User: A phenylalanine sits in one of the loops at the binding site of the EfeO-type cupredoxin-like domain-containing protein from a Chloroflexota bacterium. How does a 91-residue minibinder meet it?

Target sequence: MARRWTIRIAACLALFTLTACADGAQPERTPRPNEVQIFEPAGQPDRWTYTPNTLSVAAGTTVTFVNHGKEFHTVTSDDPGRLFDISLDTNKTATFTFAKVGMFAYHCGVHAQMTGVIRVCDGACG

Starting binder: NSSLSSHFSGAGSFVMKQAEEMIQNGASKEEIKEFLKQKFESAKSKVRKRLEELKAEGDEDNKEAIERLEQLLENLDKEEKEALELIEKLQ

Predicted starting complex, target first:
Amino acid sequence: MARRWTIRIAACLALFTLTACADGAQPERTPRPNEVQIFEPAGQPDRWTYTPNTLSVAAGTTVTFVNHGKEFHTVTSDDPGRLFDISLDTNKTATFTFAKVGMFAYHCGVHAQMTGVIRVCDGACG
Amino acid sequence: NSSLSSHFSGAGSFVMKQAEEMIQNGASKEEIKEFLKQKFESAKSKVRKRLEELKAEGDEDNKEAIERLEQLLENLDKEEKEALELIEKLQ
């Protein structure tokens, strides 16, 4: 498959000559403010996660979850009341508005070790 | 073979890492199988729910997403069977 020879150009760490860090061609992205992205380097499921892993926002902020990856994910609340359970399709975004101050842990319902936290502050996070 | 999770990719890899810790903590084979069944069914339920939603929309732009979810569901079924077999063979 052409994917293998294309990926061998991908850079890892500080040395880019022959290193391939991510099979499957998902570029690493810097999240925008109030944005969480899926990070799923190909062939490395133990590195799959949400980035940033902890996002701090003010109460009332709408957070955008972005999936630029190749796999289906969810954003599922760890709270027993299931405060949110959001499908996050490949190449799609989804949003949720965090109205209450607190720490809101979540995970992927398909890839259960993928976890993250939204820290909701009273006013600006400081 | 020191890692059960190395036999899997994606969702199965995550679930089997948890199963390995359960083994190290002395969980019974029955407890581990019940854990695996619950975790795989939970994942499949998420996939089925999304698949039903996309099919109900009837939008042709969802065709690729539907195909990916159908393949994911098939892979989850396969990984569940393989995981249960691996645990059954442990003694």
């Amino acid at each position: 498959m052409a994917r293998r020879w294309t990926i061998r150009i991908a850079a890892c760490l500080a040395l880019f000559t022959l290193t391939a860090c991510a099979d499957g061609a998902q570029p690493e992205r810097t999240p925008r403010p109030n944005e969480v992205q899926i990070f799923e380097p190909a062939g490395q499921p133990d590195r799959w996660t949400y980035t940033p892993n902890t996002l701090s926002v003010a109460a009332g902020t709408t957070v955008t979850f972005v999936n630029h990856g190749k796999e289906f994910h969810t954003v599922t609340s760890d709270d027993p009341g299931r405060l949110f359970d959001i499908s996050l399709d490949t190449n799609k975004t989804a949003t949720f508005t965090f109205a209450k101050v607190g720490m809101f842990a979540y995970h992927c319902g398909v890839h259960a070790q993928m976890t993250g936290v939204i820290r909701v502050c009273d006013g600006a996070c400081g | 073979n020191s890692s059960l999770s190395s036999h899997f990719s994606g969702a199965g890899s995550f679930v089997m890492k948890q199963a390995e810790e359960m083994i190290q903590n002395g969980a019974s084979k029955e407890e581990i199988k019940e854990f695996l069944k619950q975790k795989f069914e939970s994942a499949k339920s998420k996939v089925r729910k999304r698949l039903e939603e996309l099919k109900a929309e009837g939008d042709e732009d969802n065709k690729e997403a539907i195909e990916r979810l159908e393949q994911l569901l098939e892979n989850l079924d396969k990984e569940e069977k393989e995981a249960l077999e691996l645990i059954e063979k442990l003694q």

Reply: That residue, the target's F72, lies against V47, R50, L69 and L72 of the binder's second and third helices. The first helix reaches the target's P45 and its loop around V110. Every structure and binding effect here is computed, not measured. Mutations are always in the binder, the residues they contact are the target's, and each trial is compared with the running best.

User: Take A11S and K46V. A11, in helix 1, rests on target V110. K46, in helix 2, touches T74 and G109 and pairs with D85, close to the positive R82. Is this variant going to bind worse?

Reply: No, it is predicted to bind better, and becomes the running best. S11 hydrogen-bonds to the V110 backbone, while V46 lies against G109 and V110. The new bond, the nonpolar packing or relief from R82's repulsion could each contribute.

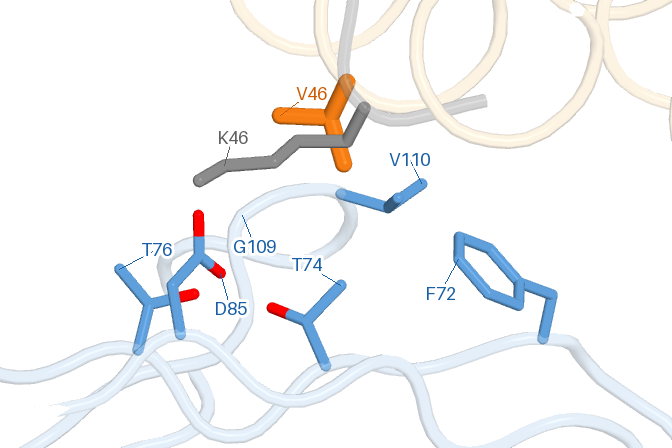
K46V near target G109, V110 and D85, with the old side chain gray, the new one orange and target residues blue. Throughout, dashed lines are the polar contacts of just the one model drawn; a bond that most other predictions lack is treated as absent in the text.

User: A43 touches target V110, R50 lies on F72 and S87 and forms a salt bridge with D89, and L69 also meets F72. Are A43E, R50F and L69I a gain, loss or wash?

Reply: A large predicted loss, with no reliable binding arrangement. Removing the salt bridge and putting a charge beside nonpolar V110 are both plausible causes.

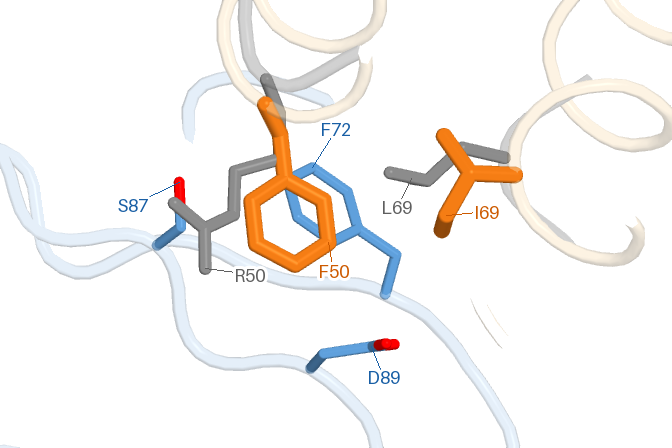
R50F and L69I with target F72, S87 and D89.

User: Binder F14 now sits against target A112 and Q113. With F14S and R50E, which reverses the charge facing D89, does the binder hold on as well?

Reply: No, it is predicted to hold less well. S14 keeps only Q113. E50 still touches F72 and hydrogen-bonds to S87, while binder R68 takes over D89, which may cushion the loss.

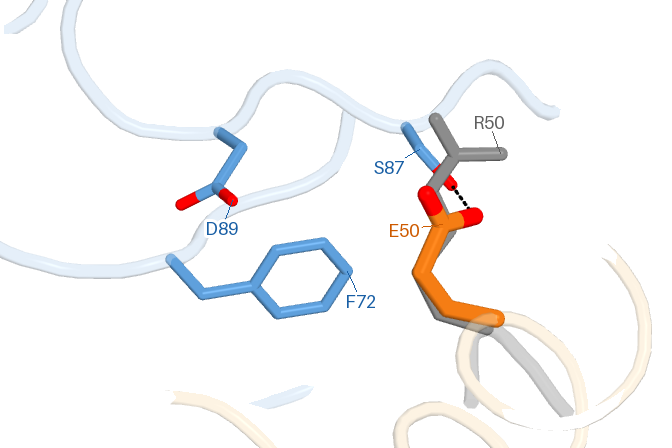
R50E beside target F72, S87 and D89.

User: S13 touches target P45, and A43 touches V110. What is the expected effect of S13D with A43L?

Reply: They are expected to diminish binding. D13 only grazes P45, and L43 gains no new partner despite its size. The acid may also suit the neighbouring target D46 poorly.

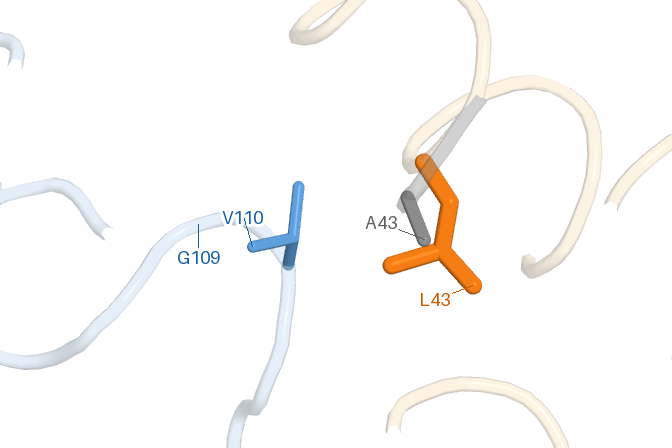
A43L near target G109 and V110.

User: Would you expect F14H, A43M, K49R and R50D to help? The old residues meet target A112 and Q113, V110, D85, and the F72 and D89 patch, respectively.

Reply: No, they should hinder engagement severely, and no dependable complex emerges. Aspartate facing D89 is a suspect, but four mutations share the result.

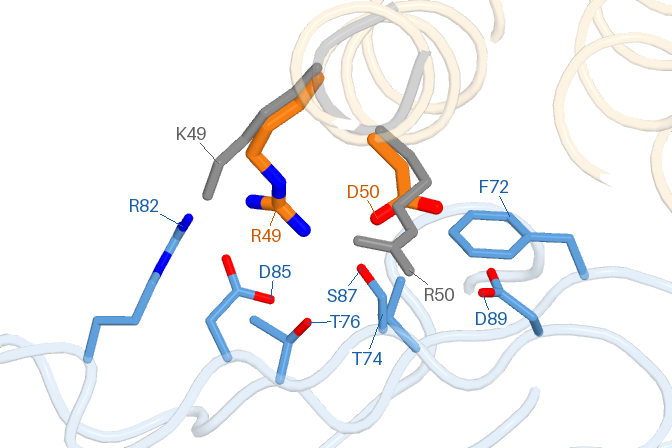
R50D and K49R laid onto the earlier pose, near target F72, D85 and D89.

User: Loop residue S9 grazes target P45, V15 has no steady partner, and A43 rests on V110. Are S9Q, V15L and A43Q likely to reinforce the interaction?

Reply: Yes, it is predicted to be reinforced, and all three carry forward. Q9 lies against P45, L15 reaches A112, and Q43 both touches V110 and hydrogen-bonds to its backbone. Binder S11 switches its bond to the A112 backbone, and G10 bonds to D46. The longer side chains seem to fill out the interface together.

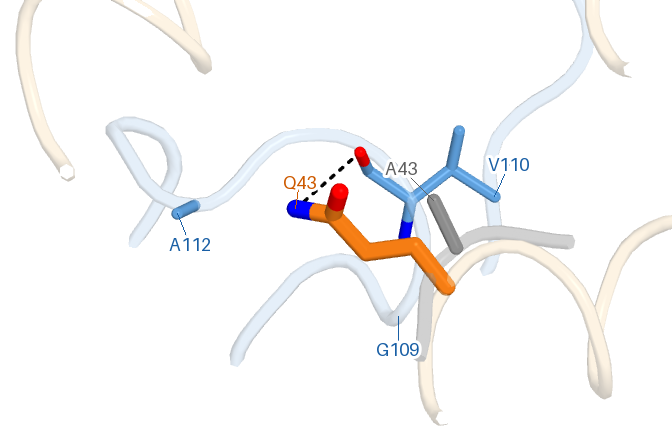
A43Q with target G109, V110 and A112.

User: Q9 touches target P45, S11 touches H111 and bonds with A112 and Q113, and F14 covers A112 and Q113. Will Q9S, S11F and F14V bind worse?

Reply: Yes, far worse in the prediction. F11 keeps H111 but loses the bonds, S9 scarcely reaches P45, and V14 trades A112 for P45 and D46. Binder G10 and L15 lose their contacts too, suggesting that a bulky ring at 11 unseats the helix.

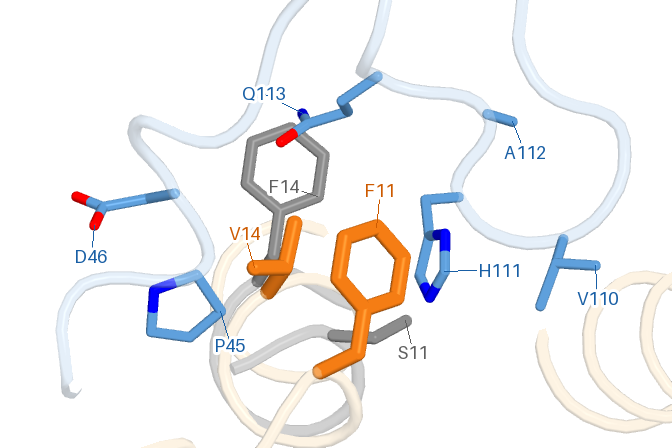
S11F and F14V near target H111, A112 and Q113, with the old binder laid onto the new pose.

User: F14M replaces the ring on target A112 and Q113, and V46A trims the side chain on G109 and V110. Gain, loss or wash?

Reply: A large computed loss. M14 leaves A112 for P45, keeping Q113, and A46 merely brushes the target. Both changes probably loosen packing along that loop.

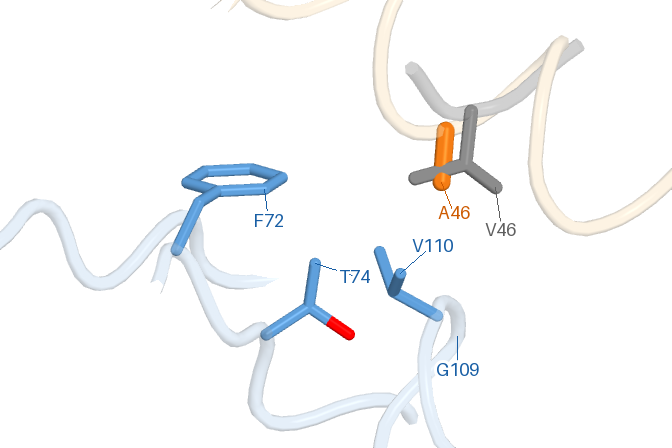
V46A beside target F72, G109 and V110.

User: G10's backbone bonds to target D46, Q43 and L72 meet V110, and R50 pairs with D89. Does the binder hold as well with G10V, Q43Y, R50Q and L72F?

Reply: No, it is predicted to hold far less well, with no trustworthy placement. Crowding around V110 or loss of the salt bridge could be responsible.

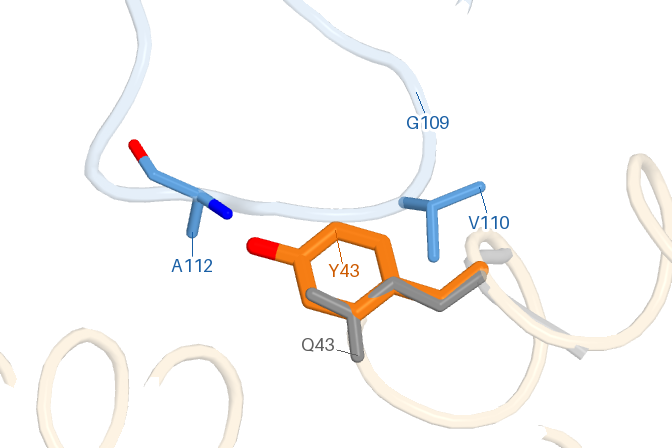
Q43Y laid onto the earlier pose, near target G109, V110 and A112.

User: R68, in helix 3, hydrogen-bonds to the backbone of target K70, and R50 spans F72, S87 and D89. What should R50L with R68T do?

Reply: They are expected to diminish binding sharply, and the complex is too uncertain to read. Leucine could suit F72, but it cannot pair with D89, and threonine is probably too short for K70.

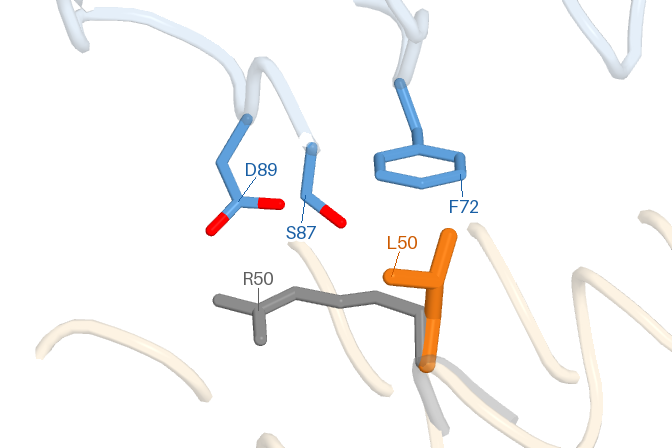
R50L laid onto the earlier pose, near target F72, S87 and D89.

User: Would Q9Y, S11E, Q43E and R68Y help engagement? The old residues contact target P45, H111 through Q113, V110 and K70, respectively.

Reply: No, they should hinder it greatly, and no convincing arrangement is found. Glutamates cannot ordinarily donate hydrogen bonds to backbone carbonyls, which may matter at 11 and 43.

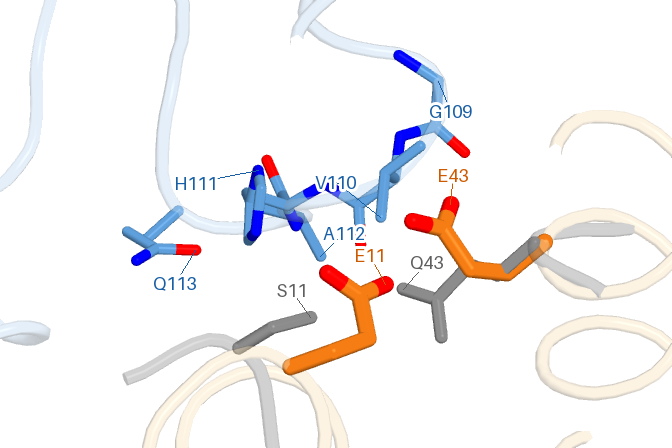
S11E and Q43E laid onto the earlier pose, beside target G109 through Q113.

User: Is the interaction likely to be reinforced by S11E with R50Q, replacing the serine bonded to target A112 and the arginine paired with D89?

Reply: No, it is predicted to be badly undermined, again without a reliable complex. Two polar anchors change at once, so neither can take the blame alone.

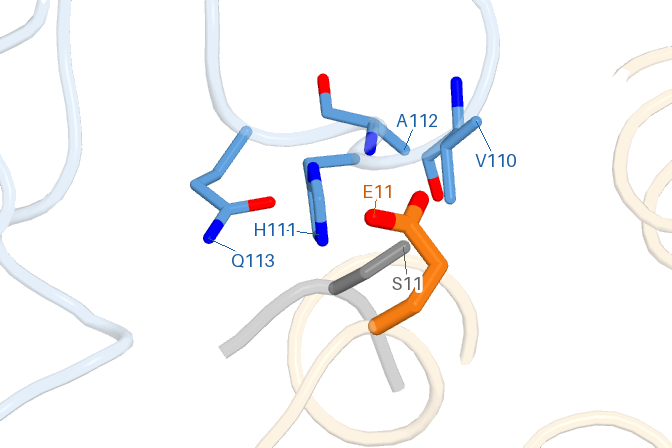
S11E laid onto the earlier pose, beside target V110 through Q113.

User: S2 has no steady contact, S11 and F14 meet the target's A112 and Q113, and Q43 bonds to V110. Will S2K, S11F, F14V and Q43V bind worse?

Reply: Yes, much worse by prediction. K2 stays free, F11 only skims V110, V14 leaves A112, and V43 touches V110 without bonding. Binder Q9, G10 and L15 also let go, so the first helix again appears unseated.

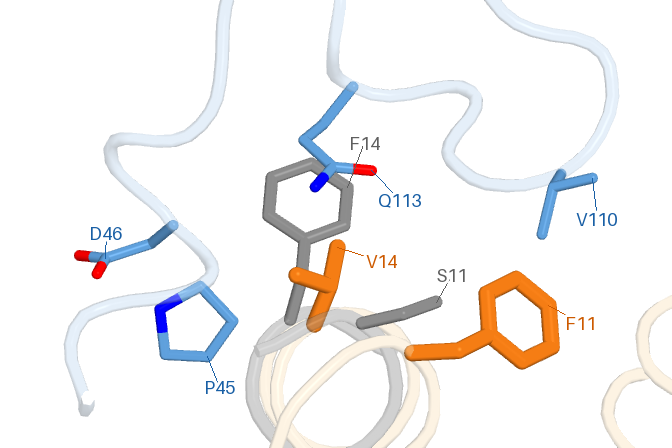
F14V and S11F near target P45, V110 and Q113, with the old binder laid onto the new pose.

User: F14 lies on target A112 and Q113, and R68 bonds to the K70 backbone. Are F14K and R68K a gain, loss or wash?

Reply: A predicted wash, so the running best stands. Both lysines keep those contacts. Lysine's long hydrocarbon stem apparently substitutes for the ring at 14.

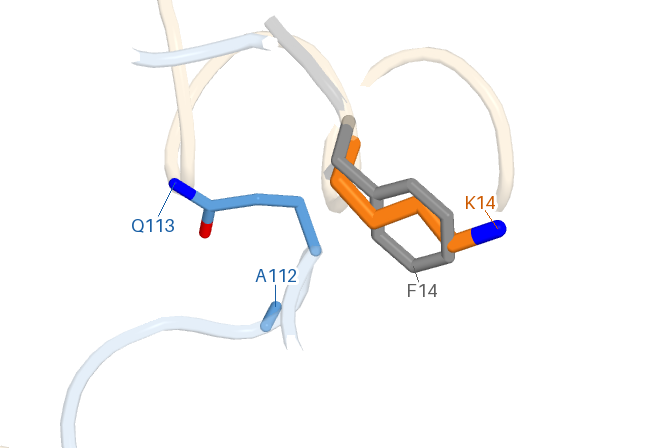
F14K with target A112 and Q113.

User: In helix 3, L72 touches target V110, while A65, L76 and E79 have no steady partners. Does the binder hold as well with A65K, L72T, L76H and E79D?

Reply: Yes, and it is predicted to hold even better, making this the running best. H76 hydrogen-bonds to the V110 backbone, while binder Q43 moves its bond to A112. T72 lightly touches E71, V110 and H111, K65 grazes T90, and D79 stays free. The smaller threonine may make room for the histidine's bond, though neither is tested alone.

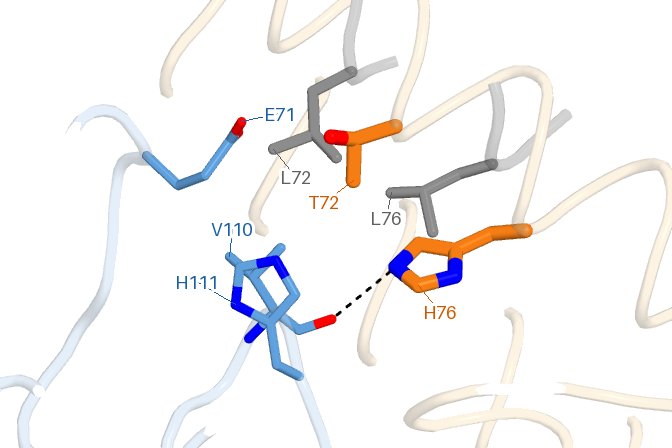
L72T and L76H near target E71, V110 and H111.

User: S11 now rests on target H111 and A112, K65 grazes T90, and R68 lies on K70 and pairs with E71. What is the expected effect of S11N, K65N and R68Q?

Reply: They are expected to have little effect, and are not kept. N11 bonds to the A112 backbone, N65 brushes D89 and T90, and Q68 touches E71 and bonds to the F72 backbone. New hydrogen bonds may offset the lost salt bridge.

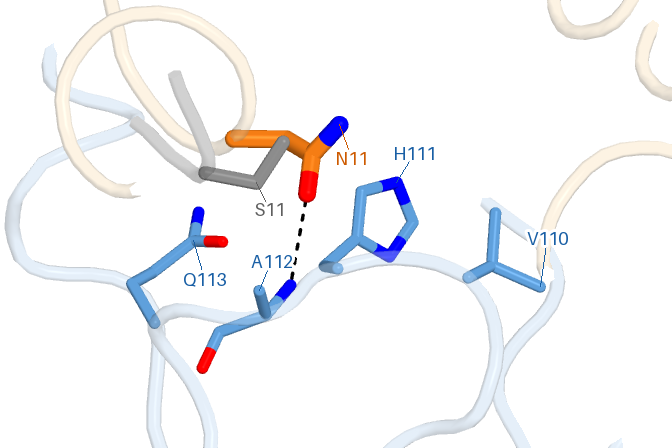
S11N beside target V110 through Q113.

User: Would S11L, R50Y and R68A help? S11 sits against target H111 through Q113, while the arginines pair with D89 and E71.

Reply: No, they should hinder engagement markedly. L11 keeps only A112, Y50 keeps only F72, and A68 loses touch. Binder K65 picks up D89, but that apparently cannot replace so many polar contacts.

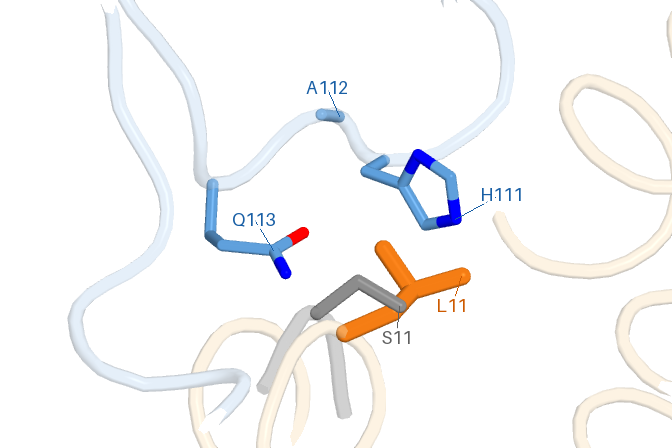
S11L with target H111, A112 and Q113.

User: S13 now barely reaches target D46, and R68 pairs with E71. Are S13T and R68E likely to reinforce the interaction?

Reply: No, it is predicted to be undermined. T13 makes the same faint contact, whereas E68 puts a negative charge beside E71. That repulsion is the likelier cause.

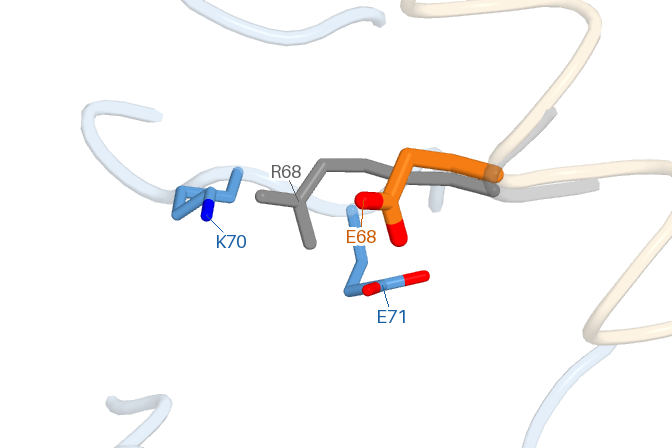
R68E near target K70 and E71.

User: G10 bonds to target D46, R50 meets F72 and D89, and R68 meets K70 and E71. Will G10Y, R50K and R68W bind worse?

Reply: Yes, far worse in the prediction, and the binder shifts position. Y10 lies on P45 and D46 without the backbone bond, and W68 touches and hydrogen-bonds to E71. K50 keeps both F72 and D89, so the two large rings may be the trouble.

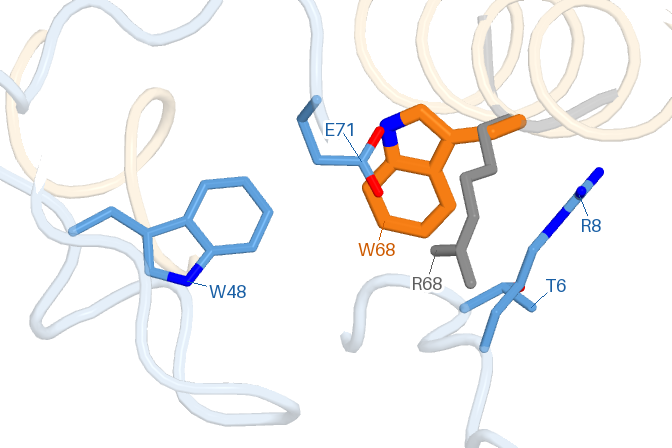
R68W near target R8, W48 and E71, with the old binder laid onto the new pose.

User: Which design comes out best, and what does this target want?

Reply: The best carries S9Q, A11S, V15L, A43Q, K46V, A65K, L72T, L76H and E79D. It is predicted to bind far better than the start, with a confidently modelled interface.

Final binder: NSSLSSHFQGSGSFLMKQAEEMIQNGASKEEIKEFLKQKFESQKSVVRKRLEELKAEGDEDNKEKIERLEQTLENHDKDEKEALELIEKLQ

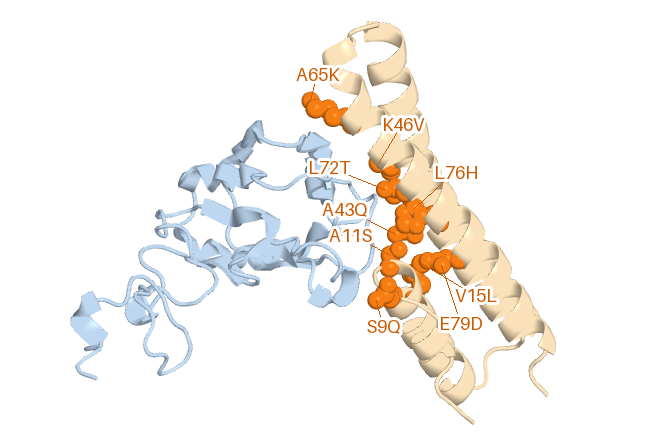
The final complex, with the target pale blue, the binder pale orange and side chains that differ from the start as orange spheres.

The predictions favor a close fit around the target's G109 to Q113 loop. That means a small polar residue at binder position 11, and hydrogen-bond donors such as Q43 and H76 for the loop's backbone. Nonpolar packing comes from L15, V46, V47 and a side chain at 14 that reaches A112, either phenylalanine or lysine. Nearby, Q9 covers target P45, and G10 bonds to D46.

At target F72, they favor binder L69 and R50, whose stem lies on the ring while its charge meets D89. Every variant replacing R50 fares worse, though always alongside other mutations. Position 68 tolerates arginine, lysine or glutamine.

The predictions argue against bulky residues at 10 and 11, shrinking V46, and acids at 11, 43, 50 or 68. Because the mutations come in groups, these preferences remain inferences.